# Side-chain changes in a minibinder against a Trm112 family protein

Target, a Trm112 family protein from Myxococcia: MALEPFLLDLLVCPETRLPLRVADDVLVQRMNAAIDKEKLKDRRGQTLAPKLQTALVRADGVVAYPVWDDVPRLLVDAGILLEQLS

Starting minibinder, 91 residues: SNKAALARFVRDNIFDLGGKYKIDMVAKGNTVTLTATATTPKQLKKDVKQFVKDNGLPKNISMTKEIEDGVLVVKFEDKDGILVTLEFIAV

Computed backbone of the complex, before any changes:
């Protein structure tokens, strides 16, 4: 299992401290489609690769944090502005 | 449950170490690695100790803290064993 539910209660946005939720499958698929087209960037401006295992979405829906190899990357600069998918 | 109470305690209090630190997190298994800027492992140990003194621990939860190879390792346990380990890296 990628993340224990217990750990989700601990993890918050490093910028705002708002709670995080696991992205649903549809959102992950949309993010990964954008990654395949080299159209998804983190807040450093870095084009994301490889495809995400999943993501943690901030409660306000503005930013998500990538998960690769069962490891959420909760750094402000690693955040992914979800407006890119509009 | 002890896990739920601990999660709320850690979540609500790690970022409330008096607002002294920017903290980035990486989690794997039952270990959370936290990076706190502009501090030292010894200062973080003092801050955690003071924070627990001021706020208390949840019932049936104990805590240990040790500096291992320059990293502050904080473990929270109940009667059944270690629930979560926090590794604080000071930069």
């Amino acid at each position: 299992m990628a993340l224990e539910p217990f750990l989700l209660d601990l993890l918050v946005c490093p910028e705002t401290r708002l709670p995080l939720r696991v992205a649903d499958d549809v959102l992950v698929q949309r993010m990964n489609a954008a990654i395949d087209k080299e159209k998804l960037k983190d807040r450093r401006g870095q084009t994301l690769a490889p495809k995400l295992q999943t993501a943690l979405v901030r409660a306000d829906g503005v930013v998500a944090y990538p998960v690769w190899d069962d490891v959420p990357r909760l750094l402000v600069d690693a955040g992914i502005l979800l407006e890119q998918l509009s | 449950s002890n896990k739920a109470a601990l999660a709320r305690f850690v979540r609500d209090n790690i970022f409330d170490l008096g607002g002294k630190y920017k903290i980035d997190m990486v989690a794997k298994g039952n270990t959370v690695t936290l990076t706190a800027t502009a501090t030292t492992p010894k200062q973080l140990k003092k801050d955690v100790k003071q924070f627990v003194k001021d706020n208390g621990l949840p019932k049936n939860i104990s805590m240990t803290k040790e500096i291992e190879d320059g990293v502050l390792v904080v473990k929270f346990e109940d009667k059944d064993g270690i629930l979560v380990t926090l590794e604080f890296i000071a930069v």

The site combined a largely nonpolar region of the target, including Phe6, Leu10, Leu11 and Val12, with an exposed strand around Val71 to Leu74. In the starting model, the binder's first helix lay against target Phe6, Asp9, Leu10, Val12 and Arg17. Its first strand ran beside the target strand, with a backbone hydrogen bond between binder Met25 and target Leu74.

Nothing was measured experimentally; all structures and binding effects are computational predictions. Each candidate carried paired changes to the binder and was compared with the reference, meaning the best design up to that point.

## The first strand and surrounding positions

The first candidate changed lysine 3 to glutamate and methionine 25 to glycine. Predicted affinity decreased sharply. In the reference, helix residue Lys3 rested on target Phe6, while strand residue Met25 contacted target Val12 and Leu74. The candidate could not be placed reliably on the target. Glycine can still form backbone hydrogen bonds, but it removes the nonpolar side chain and tends to loosen a strand. Glutamate may also have been unwelcome near target Glu4.

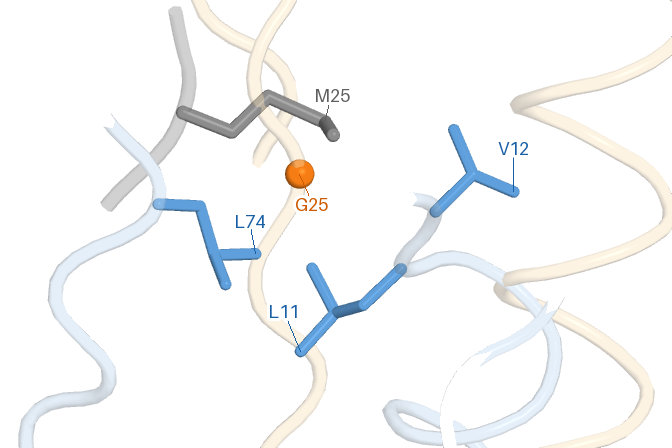
Methionine 25 to glycine, overlaid on the reference pose near target Leu11, Val12 and Leu74, with the old side chain gray, the new one orange and target residues blue. Throughout, dashed lines are the polar contacts of just the one model drawn; the discussion ignores those that don't recur across predictions.

Changing lysine 28 to valine and leucine 83 to phenylalanine was predicted to be deleterious. Binder Lys28 had lain against target Val71, and Leu83, in the fifth strand, had only grazed target Phe6. No dependable binding mode emerged. Short, branched valine may not reproduce the contact made by lysine's flexible chain, although the larger ring at position 83 could equally have been responsible.

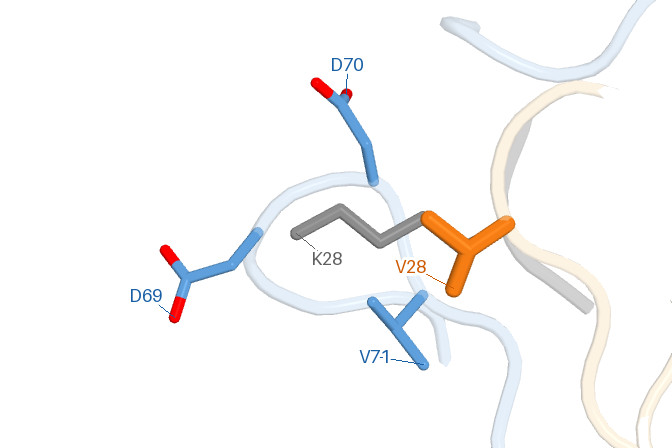
Lysine 28 to valine, with target Asp69, Asp70 and Val71.

Lysine 28 to glutamate, combined with valine 84 to leucine, was predicted to be neutral, and the reference was retained. Binder Glu28 kept the contact with target Val71, suggesting that an unbranched stretch of methylene groups mattered more here than positive charge. In the fifth strand, Leu84 still touched target Phe6 and also reached Leu10, without a net benefit for the pair.

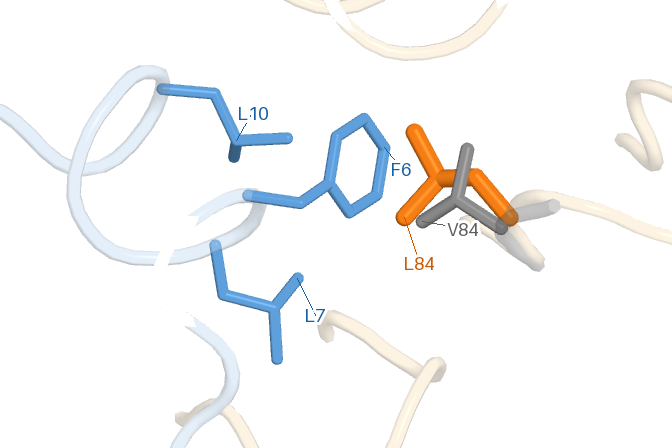
Valine 84 to leucine, with target Phe6, Leu7 and Leu10.

A large decrease in predicted affinity followed the changes of aspartate 24 to phenylalanine and lysine 28 to tryptophan. These first-strand positions had contacted target Leu75 and Val71, respectively, and the candidate's position on the target was uncertain. Although both target residues are nonpolar, rigid aromatic rings may have been hard to accommodate along the paired strands.

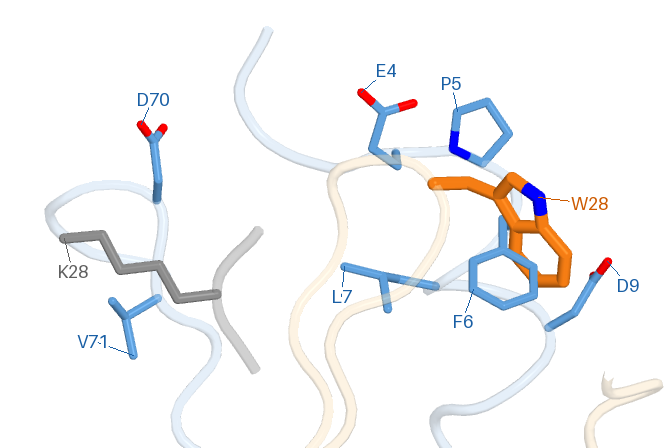
Lysine 28 to tryptophan, overlaid on the reference pose, with target residues including Phe6, Leu7, Asp70 and Val71.

Methionine 25 to tyrosine with valine 84 to tyrosine was expected to reduce affinity greatly. Binder Met25 had fitted against target Val12 and Leu74, and Val84 against target Phe6, but no reliable arrangement was found for the tyrosines. Each brought a broad ring and a hydroxyl group into an aliphatic position, so crowding or an unpaired polar group is a plausible cause.

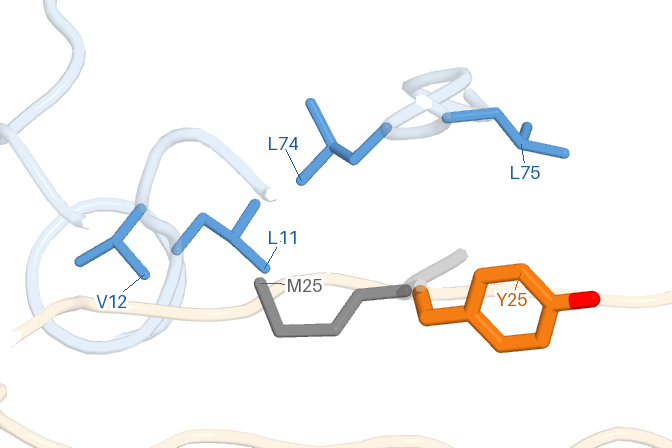
Methionine 25 to tyrosine, overlaid on the reference pose near target Leu11, Val12, Leu74 and Leu75.

Aspartate 24 to phenylalanine was next paired with glycine 29 to methionine, and predicted affinity decreased. Binder Asp24 had adjoined target Leu75, while Gly29, in the loop after the first strand, lay at the margin of target Leu7. The modelled complex was again unreliable. The ring at position 24 remained suspect, but the turn may also have needed backbone angles that glycine adopts most easily.

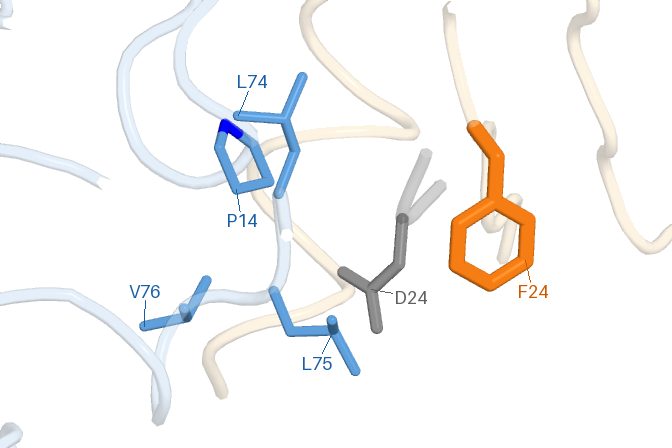
Aspartate 24 to phenylalanine, overlaid on the reference pose near target Pro14, Leu74, Leu75 and Val76.

## Along the first helix

Changing alanine 5 to glutamate and glycine 18 to leucine was expected to enhance affinity, and this candidate became the reference. Neither helix position contacted the target consistently, before or after. New contacts appeared elsewhere: binder Lys3 formed a salt bridge with target Glu4, Ala27 met target Pro72, and Val32 met target Leu11. Leucine favors a helix much more than glycine does, so a steadier helix may have seated the binder better, but the contribution of each change was not resolved.

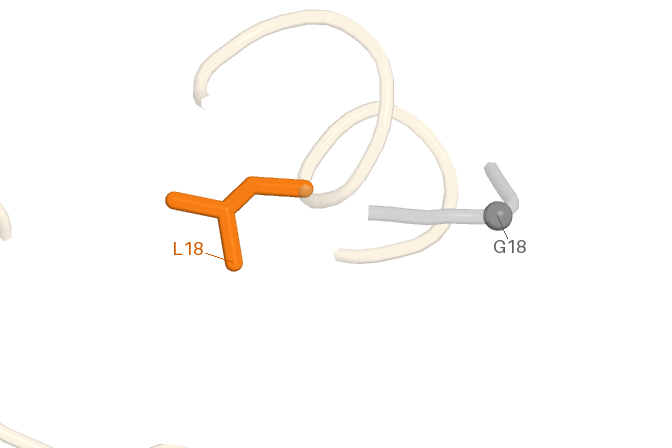
Glycine 18 to leucine, with the earlier binder overlaid on the new pose and no target residue near enough to draw.

With alanine 7 changed to histidine and valine 10 to phenylalanine, predicted affinity fell steeply. In the reference, binder Ala7 sat against target Phe6, Asp9 and Leu10, and Val10 also touched target Leu10. The candidate had no trustworthy bound pose. Small side chains let this helix face approach closely, and the rings probably held it away.

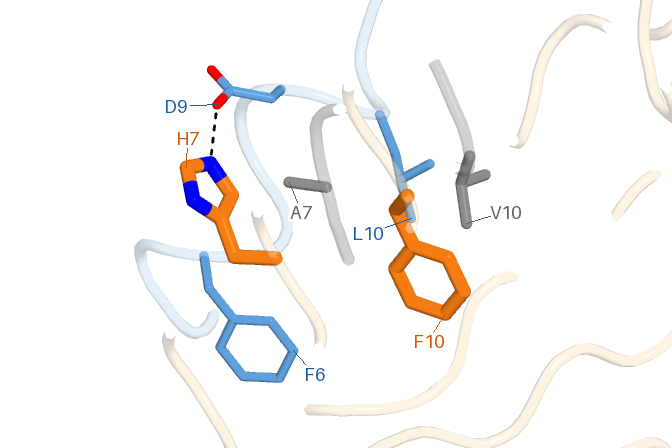
Alanine 7 to histidine and valine 10 to phenylalanine, with target Phe6, Asp9 and Leu10.

The combination of arginine 11 to methionine and aspartate 24 to phenylalanine was predicted to be strongly deleterious. Binder Arg11 had hydrogen-bonded to the backbone of target Asp9 and leaned on Val12, and Asp24 had contacted target Leu75. The candidate's placement was unresolved. Methionine lacks arginine's hydrogen-bond donors, but Phe24 had already appeared in other unfavorable candidates, so the decrease could not be assigned to position 11.

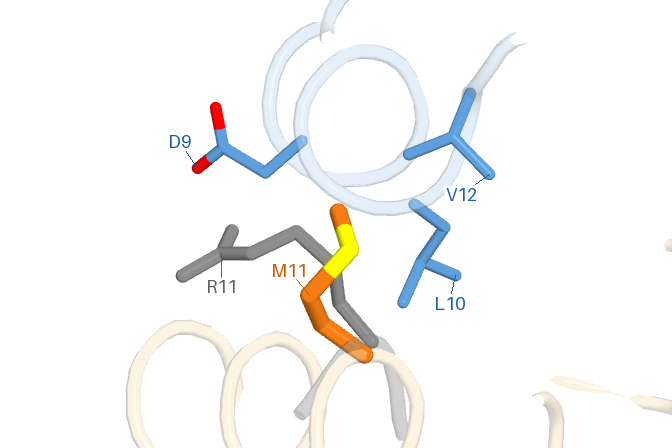
Arginine 11 to methionine, with target Asp9, Leu10 and Val12.

## The loops and adjoining contacts

Glycine 29 to asparagine and leucine 83 to glutamate together lowered predicted affinity substantially. Binder Gly29 had been in marginal contact with target Leu3 and Leu7, as had Leu83 with target Phe6. No credible complex was obtained, and such slight contacts explain little. Polar groups may have suited this nonpolar border poorly, or the changes may have disturbed the binder's own fold.

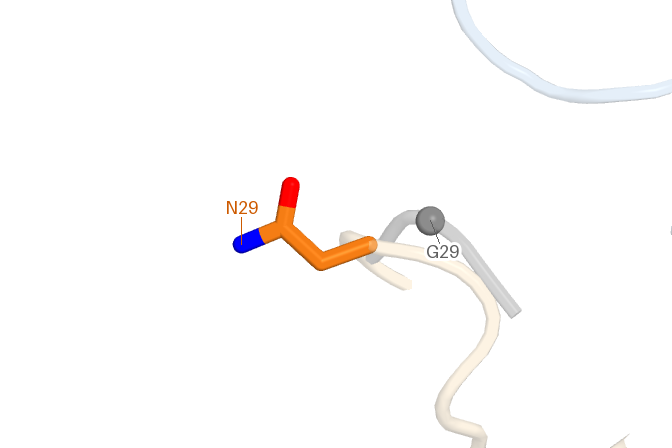
Glycine 29 to asparagine, overlaid on the reference pose, with no target residue within drawing range.

Another candidate changed aspartate 24 to lysine and lysine 79 to aspartate, and was expected to reduce affinity markedly. Binder Asp24 had contacted target Leu75, whereas loop residue Lys79 had no persistent partner on the target. The binding mode became uncertain. Like phenylalanine, lysine is larger than aspartate and lacks its negative charge; either difference could have mattered, as could the charge reversal in the loop.

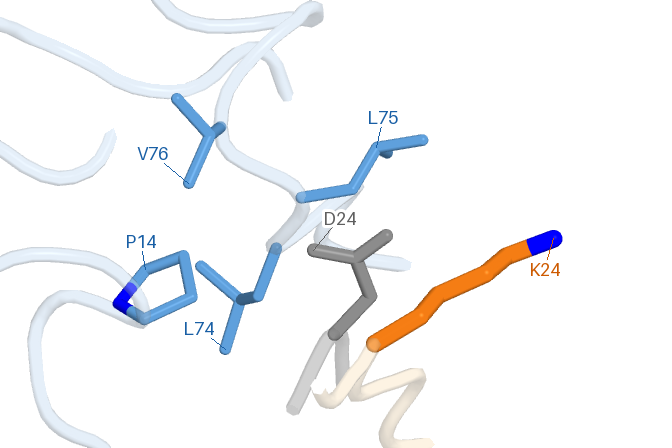
Aspartate 24 to lysine, with target Pro14, Leu74, Leu75 and Val76.

Predicted affinity also dropped sharply for lysine 3 to isoleucine with asparagine 30 to tryptophan. Binder Lys3 had supplied a salt bridge to target Glu4 and a nonpolar contact with Phe6, while loop residue Asn30 only brushed target Leu7. The candidate could not be positioned with confidence. Isoleucine, like glutamate earlier, cannot form that salt bridge, although a bulky tryptophan in the turn is an alternative explanation.

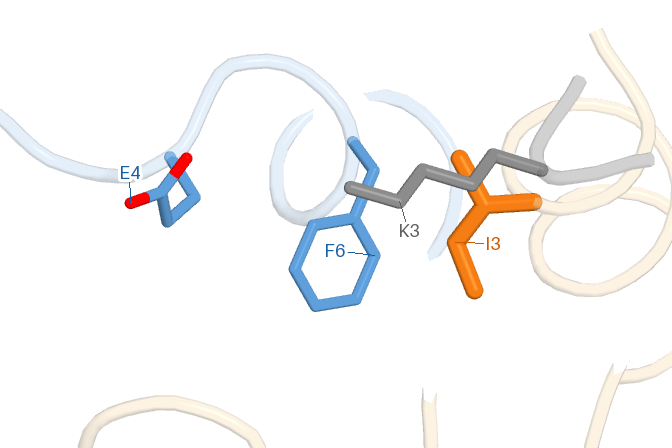
Lysine 3 to isoleucine, with target Glu4 and Phe6.

## The helix face and strand pairing

Alanine 7 to serine, together with arginine 11 to asparagine, was predicted to be highly deleterious. Binder Ala7 had nestled among target Phe6, Asp9 and Leu10, and Arg11 had reached the target's Asp9 backbone and Val12. No well-defined pose resulted. Both replacements are short, polar and less favorable to a helix, which may have weakened the helix as well as its fit to the nonpolar surface.

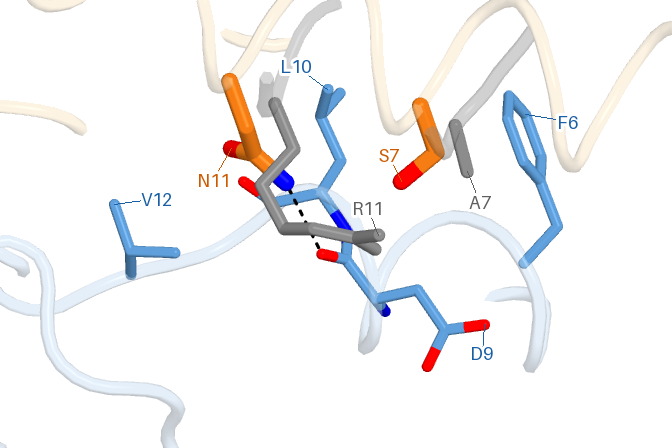
Alanine 7 to serine and arginine 11 to asparagine, with target Phe6, Asp9, Leu10 and Val12.

Changing phenylalanine 15 to serine and isoleucine 82 to proline produced a large increase in predicted affinity, and the candidate became the reference. Binder Phe15 had touched target Leu10; Ser15 instead made a backbone hydrogen bond with target Arg17. Loop position 82 had no lasting target contact in either form.

The wider interface shifted as well. Binder Ala27 gained a backbone hydrogen bond with target Pro72, extending the strand pairing, while Leu18 reached target Pro14 and Arg11 met target Leu10. Binder Ala7 and Arg11 lost their interactions with target Asp9, and Met25 lost its contact with target Val12. Removing the ring may have let the helix settle differently, and proline may have stiffened its loop, but neither change was tested alone.

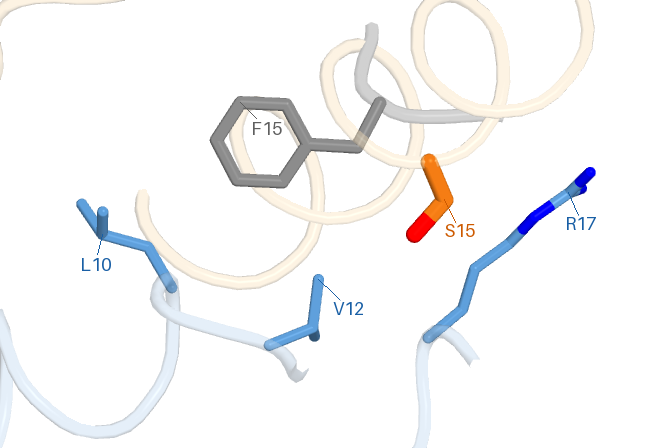
Phenylalanine 15 to serine, with target Leu10, Val12 and Arg17.

Leucine 18 to phenylalanine with leucine 83 to phenylalanine was expected to reduce affinity severely. Binder Leu18 now lay against target Pro14 and Arg17, and Leu83 skirted target Phe6 and Leu7. The candidate lacked a dependable pose. A ring may have overfilled the space at the helix end, though Phe83 had also been part of an earlier unfavorable pair.

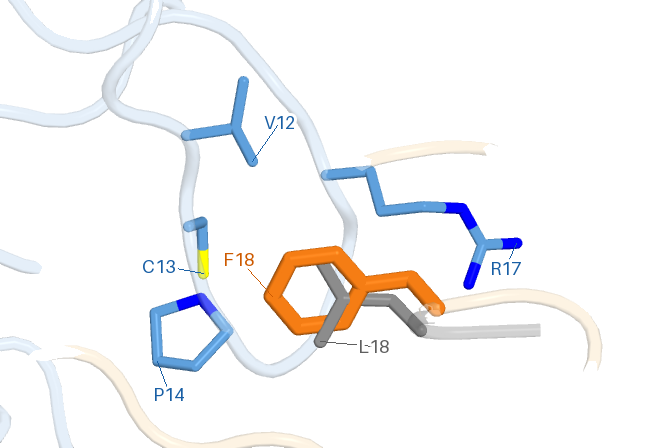
Leucine 18 to phenylalanine, with target Val12, Cys13, Pro14 and Arg17.

When aspartate 24 was changed to leucine and alanine 27 to tryptophan, predicted affinity decreased greatly. Binder Ala27 had contacted target Leu11 and Pro72 and shared a backbone hydrogen bond with the latter, while Asp24 adjoined target Leu75. No reliable complex was modelled. Tryptophan probably could not fit where a methyl group had sufficed, and leucine was a further larger, nonacidic replacement at position 24.

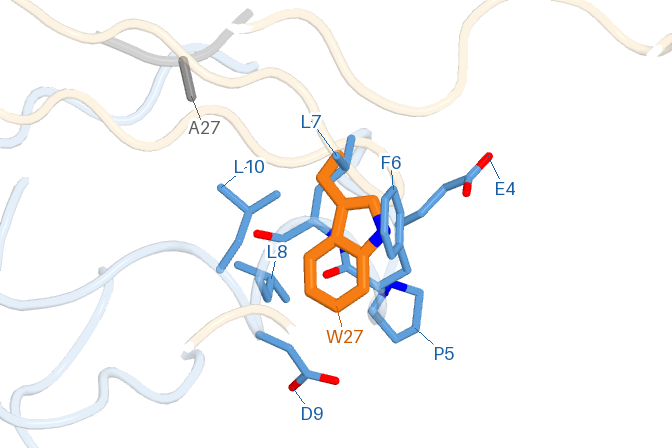
Alanine 27 to tryptophan, overlaid on the reference pose, with target residues including Phe6, Leu7, Leu8 and Leu10.

Arginine 11 to proline with glycine 19 to lysine left predicted affinity essentially unchanged, so the reference stayed. Binder Pro11 kept the contact with target Leu10 but not Val12, and Lys19 lay against target Arg17, which glycine had scarcely reached. Binder Ser15 and Val84 gained contacts with target Arg17 and Leu10, respectively. However, Ala7 lost target Phe6, and the backbone hydrogen bonds at Ser15 and Ala27 disappeared. Gains and losses may have balanced. Arginine was evidently dispensable in this pairing, even though proline usually strains a helix.

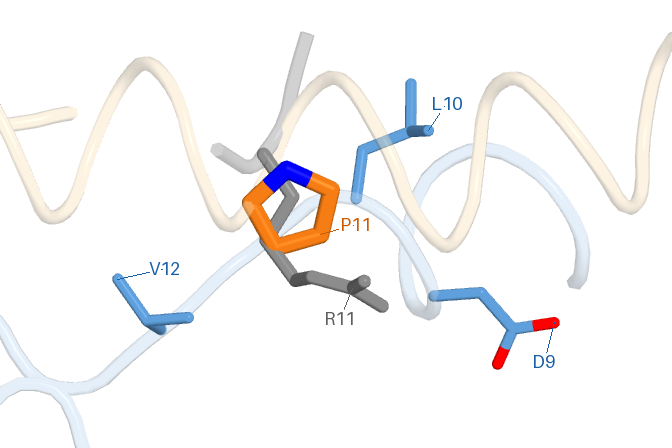
Arginine 11 to proline, with target Asp9, Leu10 and Val12.

Valine 10 to alanine with arginine 11 to valine was predicted to be strongly deleterious. Both new side chains still touched target Leu10, but position 11 no longer reached target Val12. Binder Met25 gained a contact with target Val12 and Val26 with target Val71, while the backbone bond between Ala27 and target Pro72 was lost. The neutral proline candidate had shared these losses, so they do not explain the decrease. Thinner coverage of target Leu10 by alanine is one possibility.

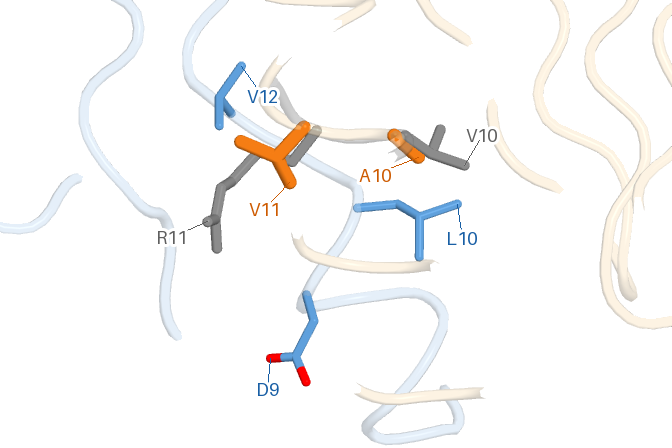
Valine 10 to alanine and arginine 11 to valine, with target Asp9, Leu10 and Val12.

## The complex and its requirements

The best design overall carried alanine 5 to glutamate, phenylalanine 15 to serine, glycine 18 to leucine and isoleucine 82 to proline. Its predicted affinity was far higher than that of the starting design, and its interface was modelled with confidence.

Final sequence: SNKAELARFVRDNISDLLGKYKIDMVAKGNTVTLTATATTPKQLKKDVKQFVKDNGLPKNISMTKEIEDGVLVVKFEDKDGPLVTLEFIAV

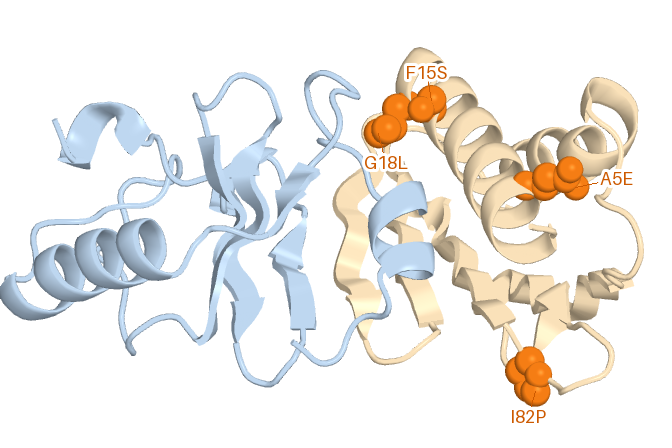
The final complex, with the target pale blue, the binder pale orange and side chains that differ from the start as orange spheres.

The predictions favor a binder that pairs a strand with the target and lays a closely fitting helix across its nonpolar surface. Because changes came in pairs, the preferences at single positions are inferences.

On the strand, the models favor backbone hydrogen bonds from binder Met25 to target Leu74 and from Ala27 to target Pro72. Position 25 appears to need a flexible nonpolar side chain beside target Pro14 and Leu74, and position 27 a small one beside target Leu11, which Val32 also contacts. Aspartate is preferred at 24, next to target Leu75, and an unbranched chain such as lysine or glutamate at 28, against target Val71.

On the helix, binder Lys3, Leu6 and a small Ala7 surround target Phe6, supported by an aliphatic residue at strand position 84. Val10 and the more replaceable Arg11 cover target Leu10. Near target Pro14 and Arg17, the predictions favor a small residue at 15 and leucine at 18, with Glu5 and Pro82 retained away from the interface.

The predictions argue against adding aromatic bulk at these close contacts, stripping the side chain from position 25, shrinking positions 10 and 11 together, or replacing Gly29, Asn30 or Leu83 at the border. Every candidate that introduced an aromatic ring was expected to bind more weakly, despite the nonpolar character of the site.